The binder covered an exposed β-strand of its target, together with a neighbouring helix and the loops beside them. That target was the bacterial enzyme 3-deoxy-D-manno-octulosonate 8-phosphate phosphatase, and the binder was a 68-residue miniprotein.

Target sequence: MVAKQLSAEHLISVAFVVFDFDGVFTDNRVLVGEDGRESVFCSRADGLGLEQLPRVGIGCLVLSTETNPVVSARAAKLRLECVQGLGDTKWEALNGILGERRLDPATVAYVGNDINDLDCLRNVGVPICVADAYPEVLATARYTTERPGGRGAVREVCDLIVKANEPSG

Starting binder sequence: MSLEEEAKKLAEEIAEEYRAEGYKVEKIAEEKRKDKNGNPYVSYVFFVEKDDEELIVTQNFPLSEVEQ

Folding the sequences together gives this model.
Amino acid sequence: MVAKQLSAEHLISVAFVVFDFDGVFTDNRVLVGEDGRESVFCSRADGLGLEQLPRVGIGCLVLSTETNPVVSARAAKLRLECVQGLGDTKWEALNGILGERRLDPATVAYVGNDINDLDCLRNVGVPICVADAYPEVLATARYTTERPGGRGAVREVCDLIVKANEPSG
Amino acid sequence: MSLEEEAKKLAEEIAEEYRAEGYKVEKIAEEKRKDKNGNPYVSYVFFVEKDDEELIVTQNFPLSEVEQ
Repeated sequence: MVAKQLSAEHLISVAFVVFDFDGVFTDNRVLVGEDGRESVFCSRADGLGLEQLPRVGIGCLVLSTETNPVVSARAAKLRLECVQGLGDTKWEALNGILGERRLDPATVAYVGNDINDLDCLRNVGVPICVADAYPEVLATARYTTERPGGRGAVREVCDLIVKANEPSG
Repeated sequence: MSLEEEAKKLAEEIAEEYRAEGYKVEKIAEEKRKDKNGNPYVSYVFFVEKDDEELIVTQNFPLSEVEQ
């Protein structure tokens, strides 16, 4: 098996977590109505998990190649910073952000699901894929979640980060 | 009524449709954008919830006659 099941011990060194949006917060399905309306399901549990990260001193960021307002609107609802970079690859955009903030990639966890996440996964200290990530991503990430995208993967990562930051005893 | 005013009215009708079905509805974005051909449109994004399920609903409306 290439990727290991993610556990709290793998997240002890994490100072910052980056999430892809599509296929991570969502299950990669879009309901399209006859009037062109698009609907996407998200997990309510993710919001509760994300609220805990600042309490343990861990920052997070949503990073997406999508330009539509769904990603930034969802992130804003969750009080999350969101970057929808388009001029560079995802890694070039992320690396620039990390440099500006003086964050060592070795302390970064990245959660992805698709081939456009591969460069980020290859360059961060804790590369994570969701349980239902595409096969090449499963082969590249070091760790996998038990829960699939849009169905608890984000909450799982948040809960494990919190557990990793619990006081001993 | 301008296309922008018409889009706003139609977007409110969508929100009321969900409310009539018992959903809680919050408009979380209203953004003017251009498509790949340069045609302007406005994108409305709603956060829609009922019970423990959450939906993000997006509707785009053109702001010009479609001719390119």

The binder's third strand paired with the target's strand through backbone hydrogen bonds to Glu38, Val40 and Cys42. Its first two strands lay against the target helix from Pro69 to Lys77, while its first helix met target Arg37. All structures and effects on binding described here are computed predictions, not measurements. Each variant was made from the current lead, initially the starting design, and every change was in the binder.

The variant D52E+E54V+I56Y+V57W altered the third strand and the loop before it. Asp52 had grazed target Arg44, Glu54 had formed salt bridges with target Arg44 and Arg74, Ile56 had rested against target Cys42, Val70 and Arg74, and Val57 against target Arg37. The variant's affinity was estimated to be far lower than that of the current lead. No reliable binding pose emerged. Lost charge pairing or crowding by two aromatic rings could have been responsible, but the effects could not be separated.

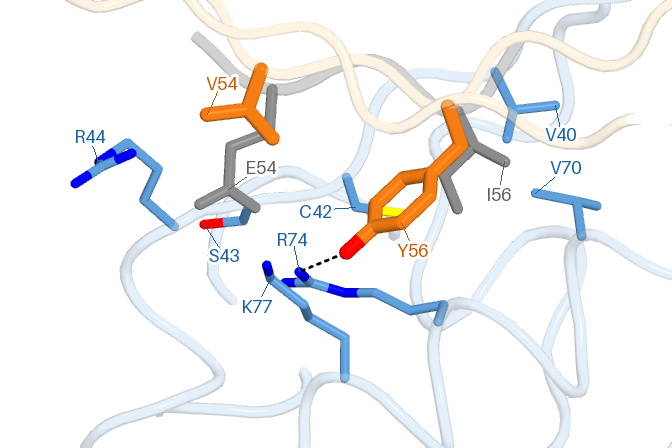
I56Y and E54V, with old side chains in gray and new ones in orange, among target Val40, Cys42, Arg44, Val70 and Arg74 in blue. These views use one predicted model apiece and draw its polar contacts as dashes; a bond that most other predictions lack is treated as absent in the text.

In R33Y+L55P+V57S+T58W, the first strand gave up Arg33, which had hydrogen-bonded to the backbone of target Thr67 and touched Pro69. On the third strand, Leu55 and Val57 had contacted target Phe41 and Arg37, and Thr58 had paired with the backbone of target Glu38. Predicted affinity came out far behind the current lead. The binder could not be placed with confidence. Proline suits β-strands poorly, making it a suspect, though it was never tested alone.

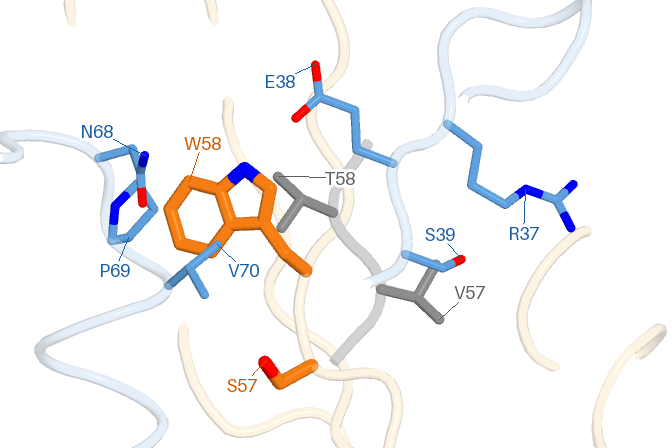
T58W and V57S, laid onto the earlier design's pose, near target Arg37, Glu38, Ser39 and Asn68.

The single change L55K replaced the third-strand leucine that lay against target Phe41. For predicted binding, it was very harmful. The complex no longer had a well-defined arrangement, which suggested that a charged side chain was a poor substitute for a nonpolar one beside this aromatic ring.

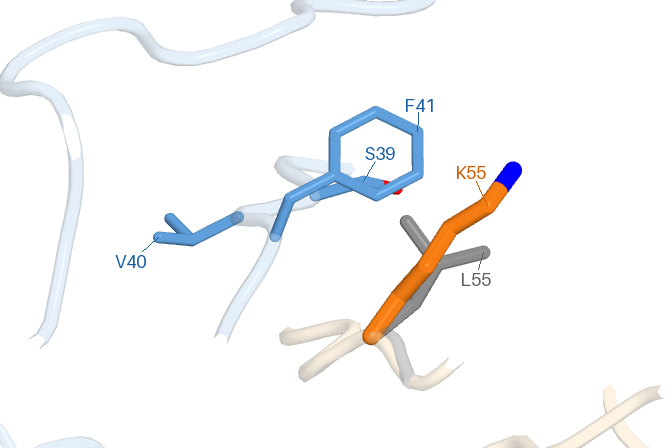
L55K, laid onto the earlier design's pose, beside target Ser39, Val40 and Phe41.

I56L exchanged one isomer for another on the third strand, where Ile56 had touched target Cys42, Val70 and Arg74 and shared a backbone hydrogen bond with Val40. With I56L in place, the binder was predicted to outbind the current lead, and it took over that role. Leu56 kept those interactions and also packed against target Val40. Binder Val45 reached target Val70, and binder Asp51 gained a backbone hydrogen bond to target Arg44. Leucine branches farther from the backbone than isoleucine, and that shape probably fitted the space between target strand and helix better.

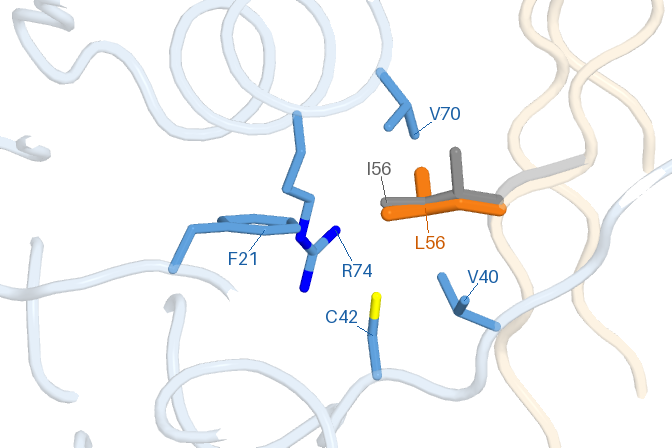
I56L among target Phe21, Val40, Cys42, Val70 and Arg74.

I28S put a small polar residue on the first strand, where isoleucine had covered target Ala73. Set against the current lead, its computed binding was indistinguishable, and the change was not kept. Ser28 only brushed Ala73, while binder Phe47 picked up contacts with target Ala73 and Arg74, perhaps compensating.

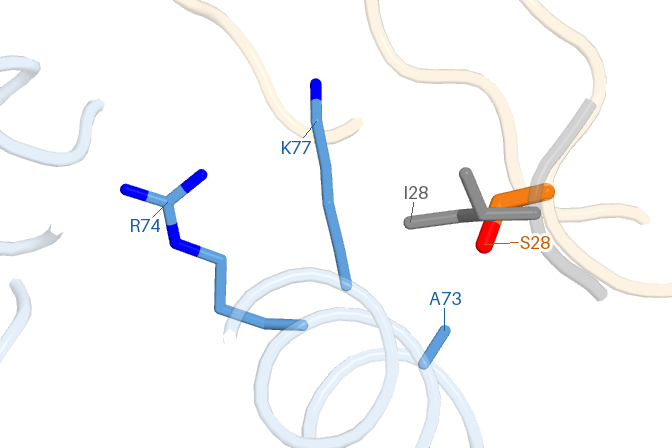
I28S beside target Ala73, Arg74 and Lys77.

E31I replaced a first-strand glutamate that had made only glancing contact with target Pro69 and Ser72. This variant's affinity was estimated to be lower than that of the current lead. Ile31 did settle against Pro69, but binder Ile28 left target Ala73 and binder Glu54 lost its hold on target Arg44. The local gain may have come at the price of a poorer fit elsewhere.

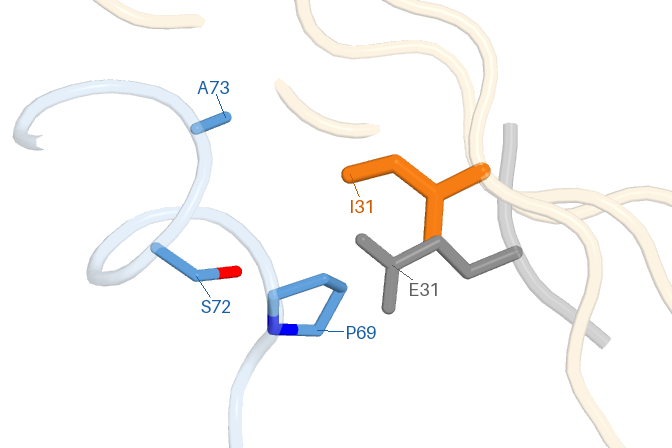
E31I beside target Pro69, Ser72 and Ala73.

I14Y+E17W+L56K+Q59K involved the first helix and third strand. Ile14 and Gln59 had leaned on target Arg37, Glu17 had formed a salt bridge with it, and Leu56 had sat between the target's strand and helix. In predicted affinity, the variant fell far behind the current lead. It had no dependable pose. Placing a charge beside target Val40 and Val70 was a plausible cause, although the other changes could also have contributed.

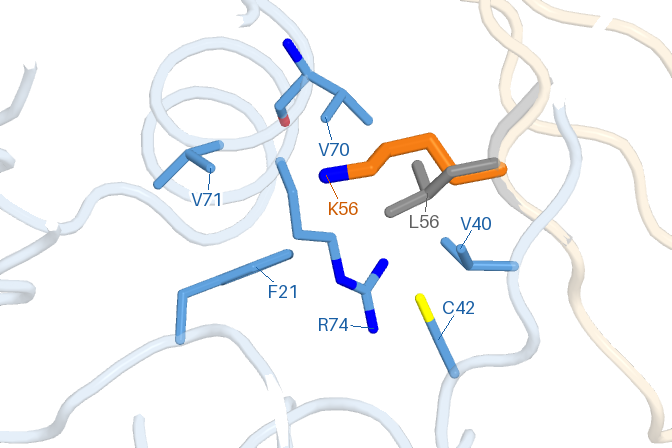
L56K, laid onto the earlier design's pose, among target Phe21, Val40, Cys42, Val70 and Arg74.

E49R reversed the charge of a second-strand residue that had formed a salt bridge with target Arg44. For modelled binding, the change was inconsequential, and it was not carried forward. Arg49 made no lasting contact with the target. The bridge was presumably worth little, as is common when charged groups can turn to water instead.

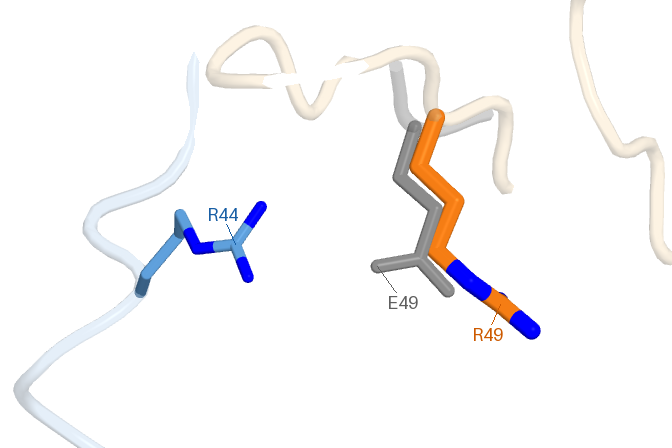
E49R near target Arg44.

F47L removed the aromatic ring from a second-strand position that rested on target Lys77. With this change, the binder was expected to outbind the current lead, and it became the new one. Leu47 still touched Lys77, while binder Leu55 gained contacts with target Ser39 and Val40, and binder Tyr18 hydrogen-bonded to target Arg37. The smaller side chain may have let the paired strands settle together more closely.

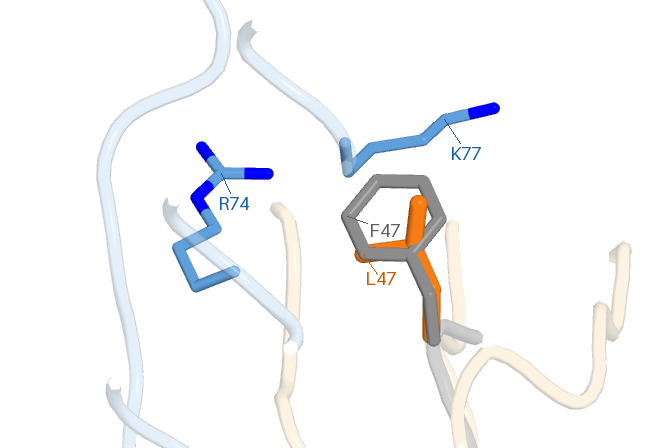
F47L beside target Arg74 and Lys77.

Y23W+L47I+E53L+Q59R combined a loop change with three in strands. Tyr23 had made no steady target contact, Leu47 had touched target Lys77, and Glu53 target Phe41. Gln59 had lain against target Arg37 and hydrogen-bonded to its backbone and that of Asp35. Against the current lead, computed binding was superior, and all four changes were carried forward. Trp23 remained out of contact, Ile47 stayed on target Lys77, and Leu53 only skimmed target Phe41 and Arg44. Arg59 retained the bond to target Asp35 and the packing against Arg37. Elsewhere, binder Arg33 and Ser43 gained hydrogen bonds to target Ser72 and Asn68, respectively, and binder Leu56 reached target Phe21, although the salt bridge from binder Glu49 was among the contacts lost. The benefit may have come from this broader adjustment, and no single change could be credited.

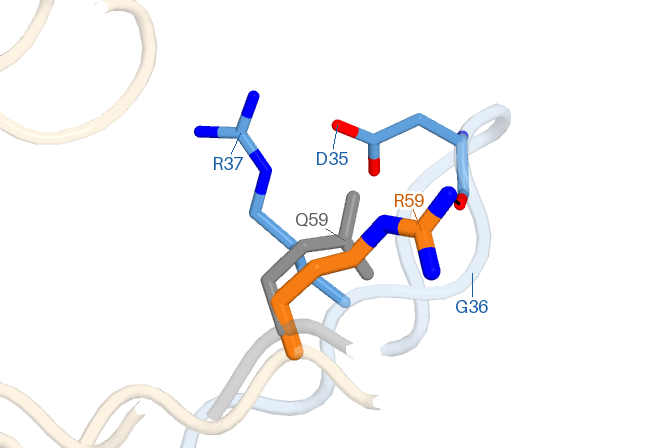
Q59R beside target Asp35, Gly36 and Arg37.

S43V replaced the binder's second-strand serine, which had hydrogen-bonded to target Asn68 and touched Pro69. Its affinity was estimated to be much lower than that of the current lead. No convincing pose was found. Valine lacks a hydroxyl and adds bulk near the backbone, and either difference might have mattered.

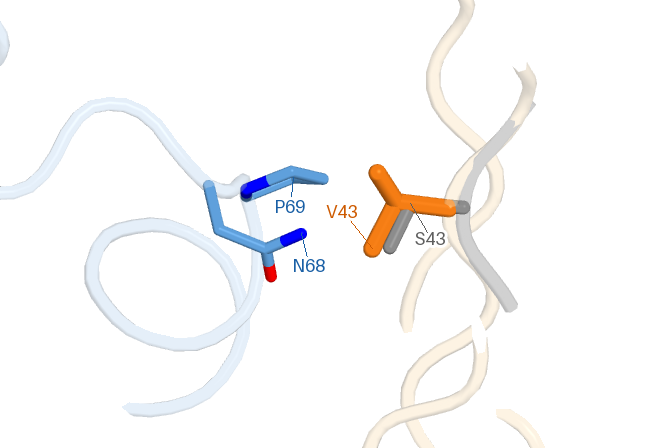
S43V, laid onto the earlier design's pose, beside target Asn68 and Pro69.

E6R reversed a charge in the first helix, at a position with no persistent target contact. Predicted affinity came out even with the current lead, which was retained. Arg6 did not engage the target either, the likely reason its charge mattered little.

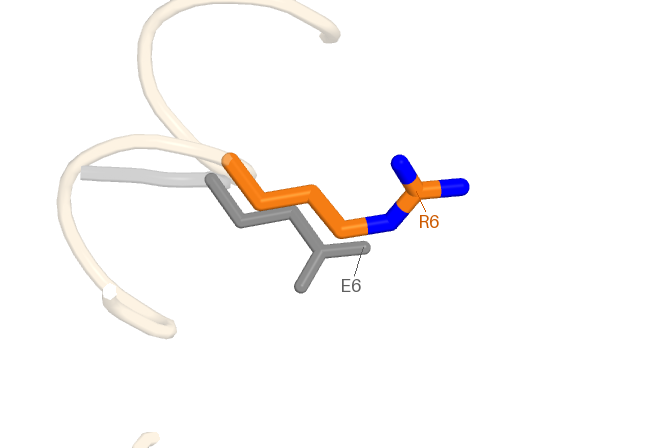
E6R, with no target residue close enough to be drawn.

I14Y, now on its own, enlarged the first-helix residue that lay against target Arg37. The change was predicted to be very harmful to binding. Tyr14 touched target Asp35 as well as Arg37, but binder Ser43 lost its bond to target Asn68 and binder Leu55 came away from target Val40. The ring may have pushed the binder out of its earlier seating.

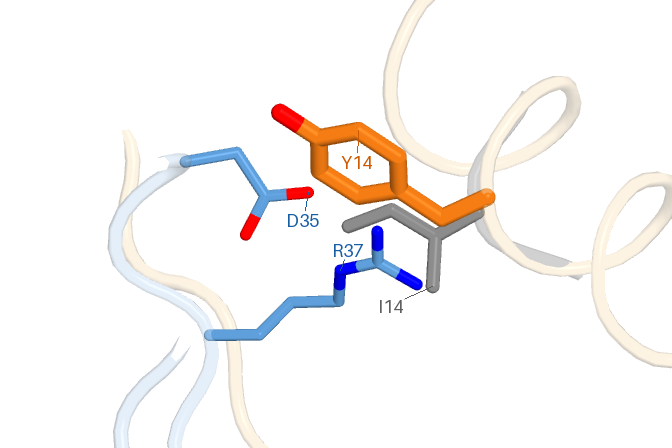
I14Y beside target Asp35 and Arg37.

S43F put an aromatic ring in place of the binder serine that met target Asn68 and Pro69. With it, the binder was predicted to underperform the current lead by a wide margin. Phe43 touched Pro69 but offered no hydrogen bond to Asn68. Binder Arg33 lost its bonds to target Thr67 and Ser72, and binder Glu31 left Pro69. Together with S43V, this pointed to a need for small size, a hydroxyl, or both.

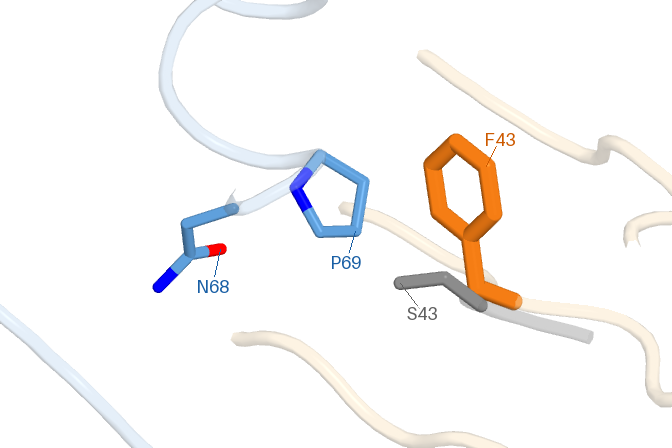
S43F beside target Asn68 and Pro69.

D51Q altered the loop residue that had made a backbone hydrogen bond to target Arg44. Its modelled binding could not be distinguished from that of the current lead, so it was set aside. Gln51 scarcely reached Arg44, but binder Glu49 regained its salt bridge there, and one interaction may have stood in for the other.

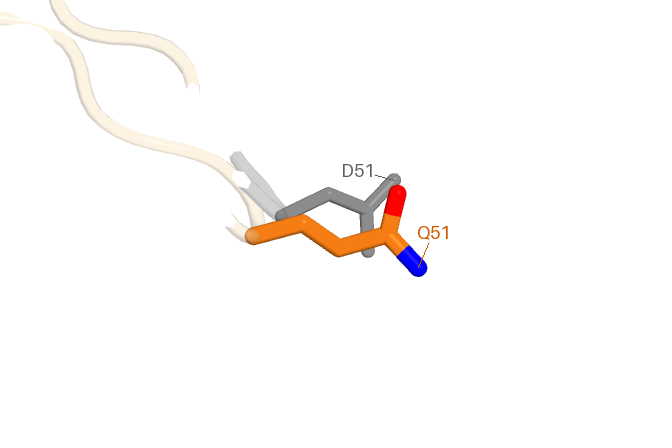
D51Q, with no target residue near enough to be shown.

I28D placed a negative charge where the first-strand isoleucine had covered target Ala73. The variant's affinity was estimated to be lower than that of the current lead. Asp28 made no stable target contact, binder Glu26 lost its salt bridge with target Lys77, and the hydrogen bonds to target Asn68 and Ser72 disappeared. Since serine had been tolerated here in an earlier lead, the charge seemed a likelier cause than the lost packing.

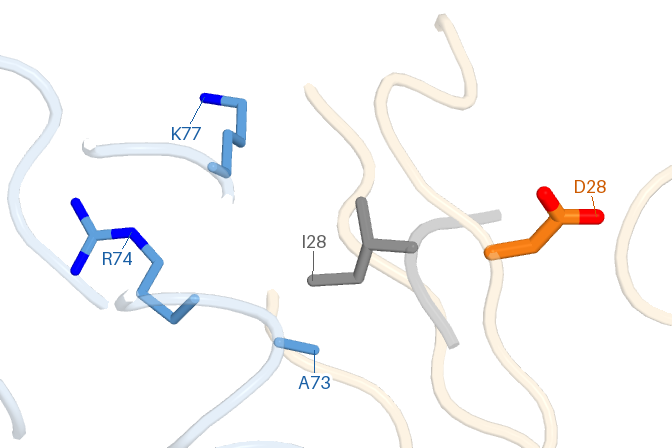
I28D near target Ala73, Arg74 and Lys77.

The best design overall therefore carried Y23W+F47I+E53L+I56L+Q59R relative to the start. It was predicted to bind far better than the starting design, with a confidently modelled interface.

Final binder sequence: MSLEEEAKKLAEEIAEEYRAEGWKVEKIAEEKRKDKNGNPYVSYVFIVEKDDLELLVTRNFPLSEVEQ

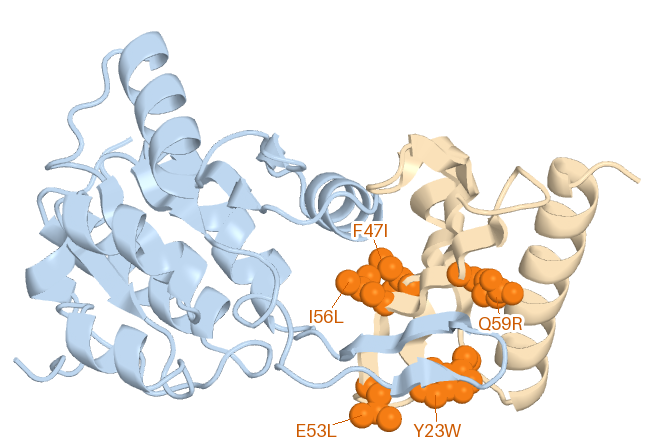
The final complex, with the target in pale blue, the binder in pale orange and side chains that differ from the start as orange spheres.

Taken together, the predictions favored a binder whose positions 54, 56 and 58 paired with the backbone of the target's strand, supported by medium-sized aliphatic side chains. Leucine suited position 55, against target Phe41, and position 56, between target Val40 and Val70. Position 47, on target Lys77, did better with leucine than phenylalanine and held isoleucine in the best design. Isoleucine also suited position 14, against target Arg37, while position 43 favored a small serine that could bond to target Asn68. The best design also kept salt bridges from binder Glu17, Glu26 and Glu54 to target Arg37, Lys77 and Arg74, respectively, though none was tested by a single change.

The predictions tolerated the changes tried at binder positions 6, 49 and 51. They argued against lysine at 55, aspartate at 28, isoleucine at 31, tyrosine at 14 and larger nonpolar residues at 43. On this surface they favored modest adjustments of shape over added bulk that disturbed contacts elsewhere.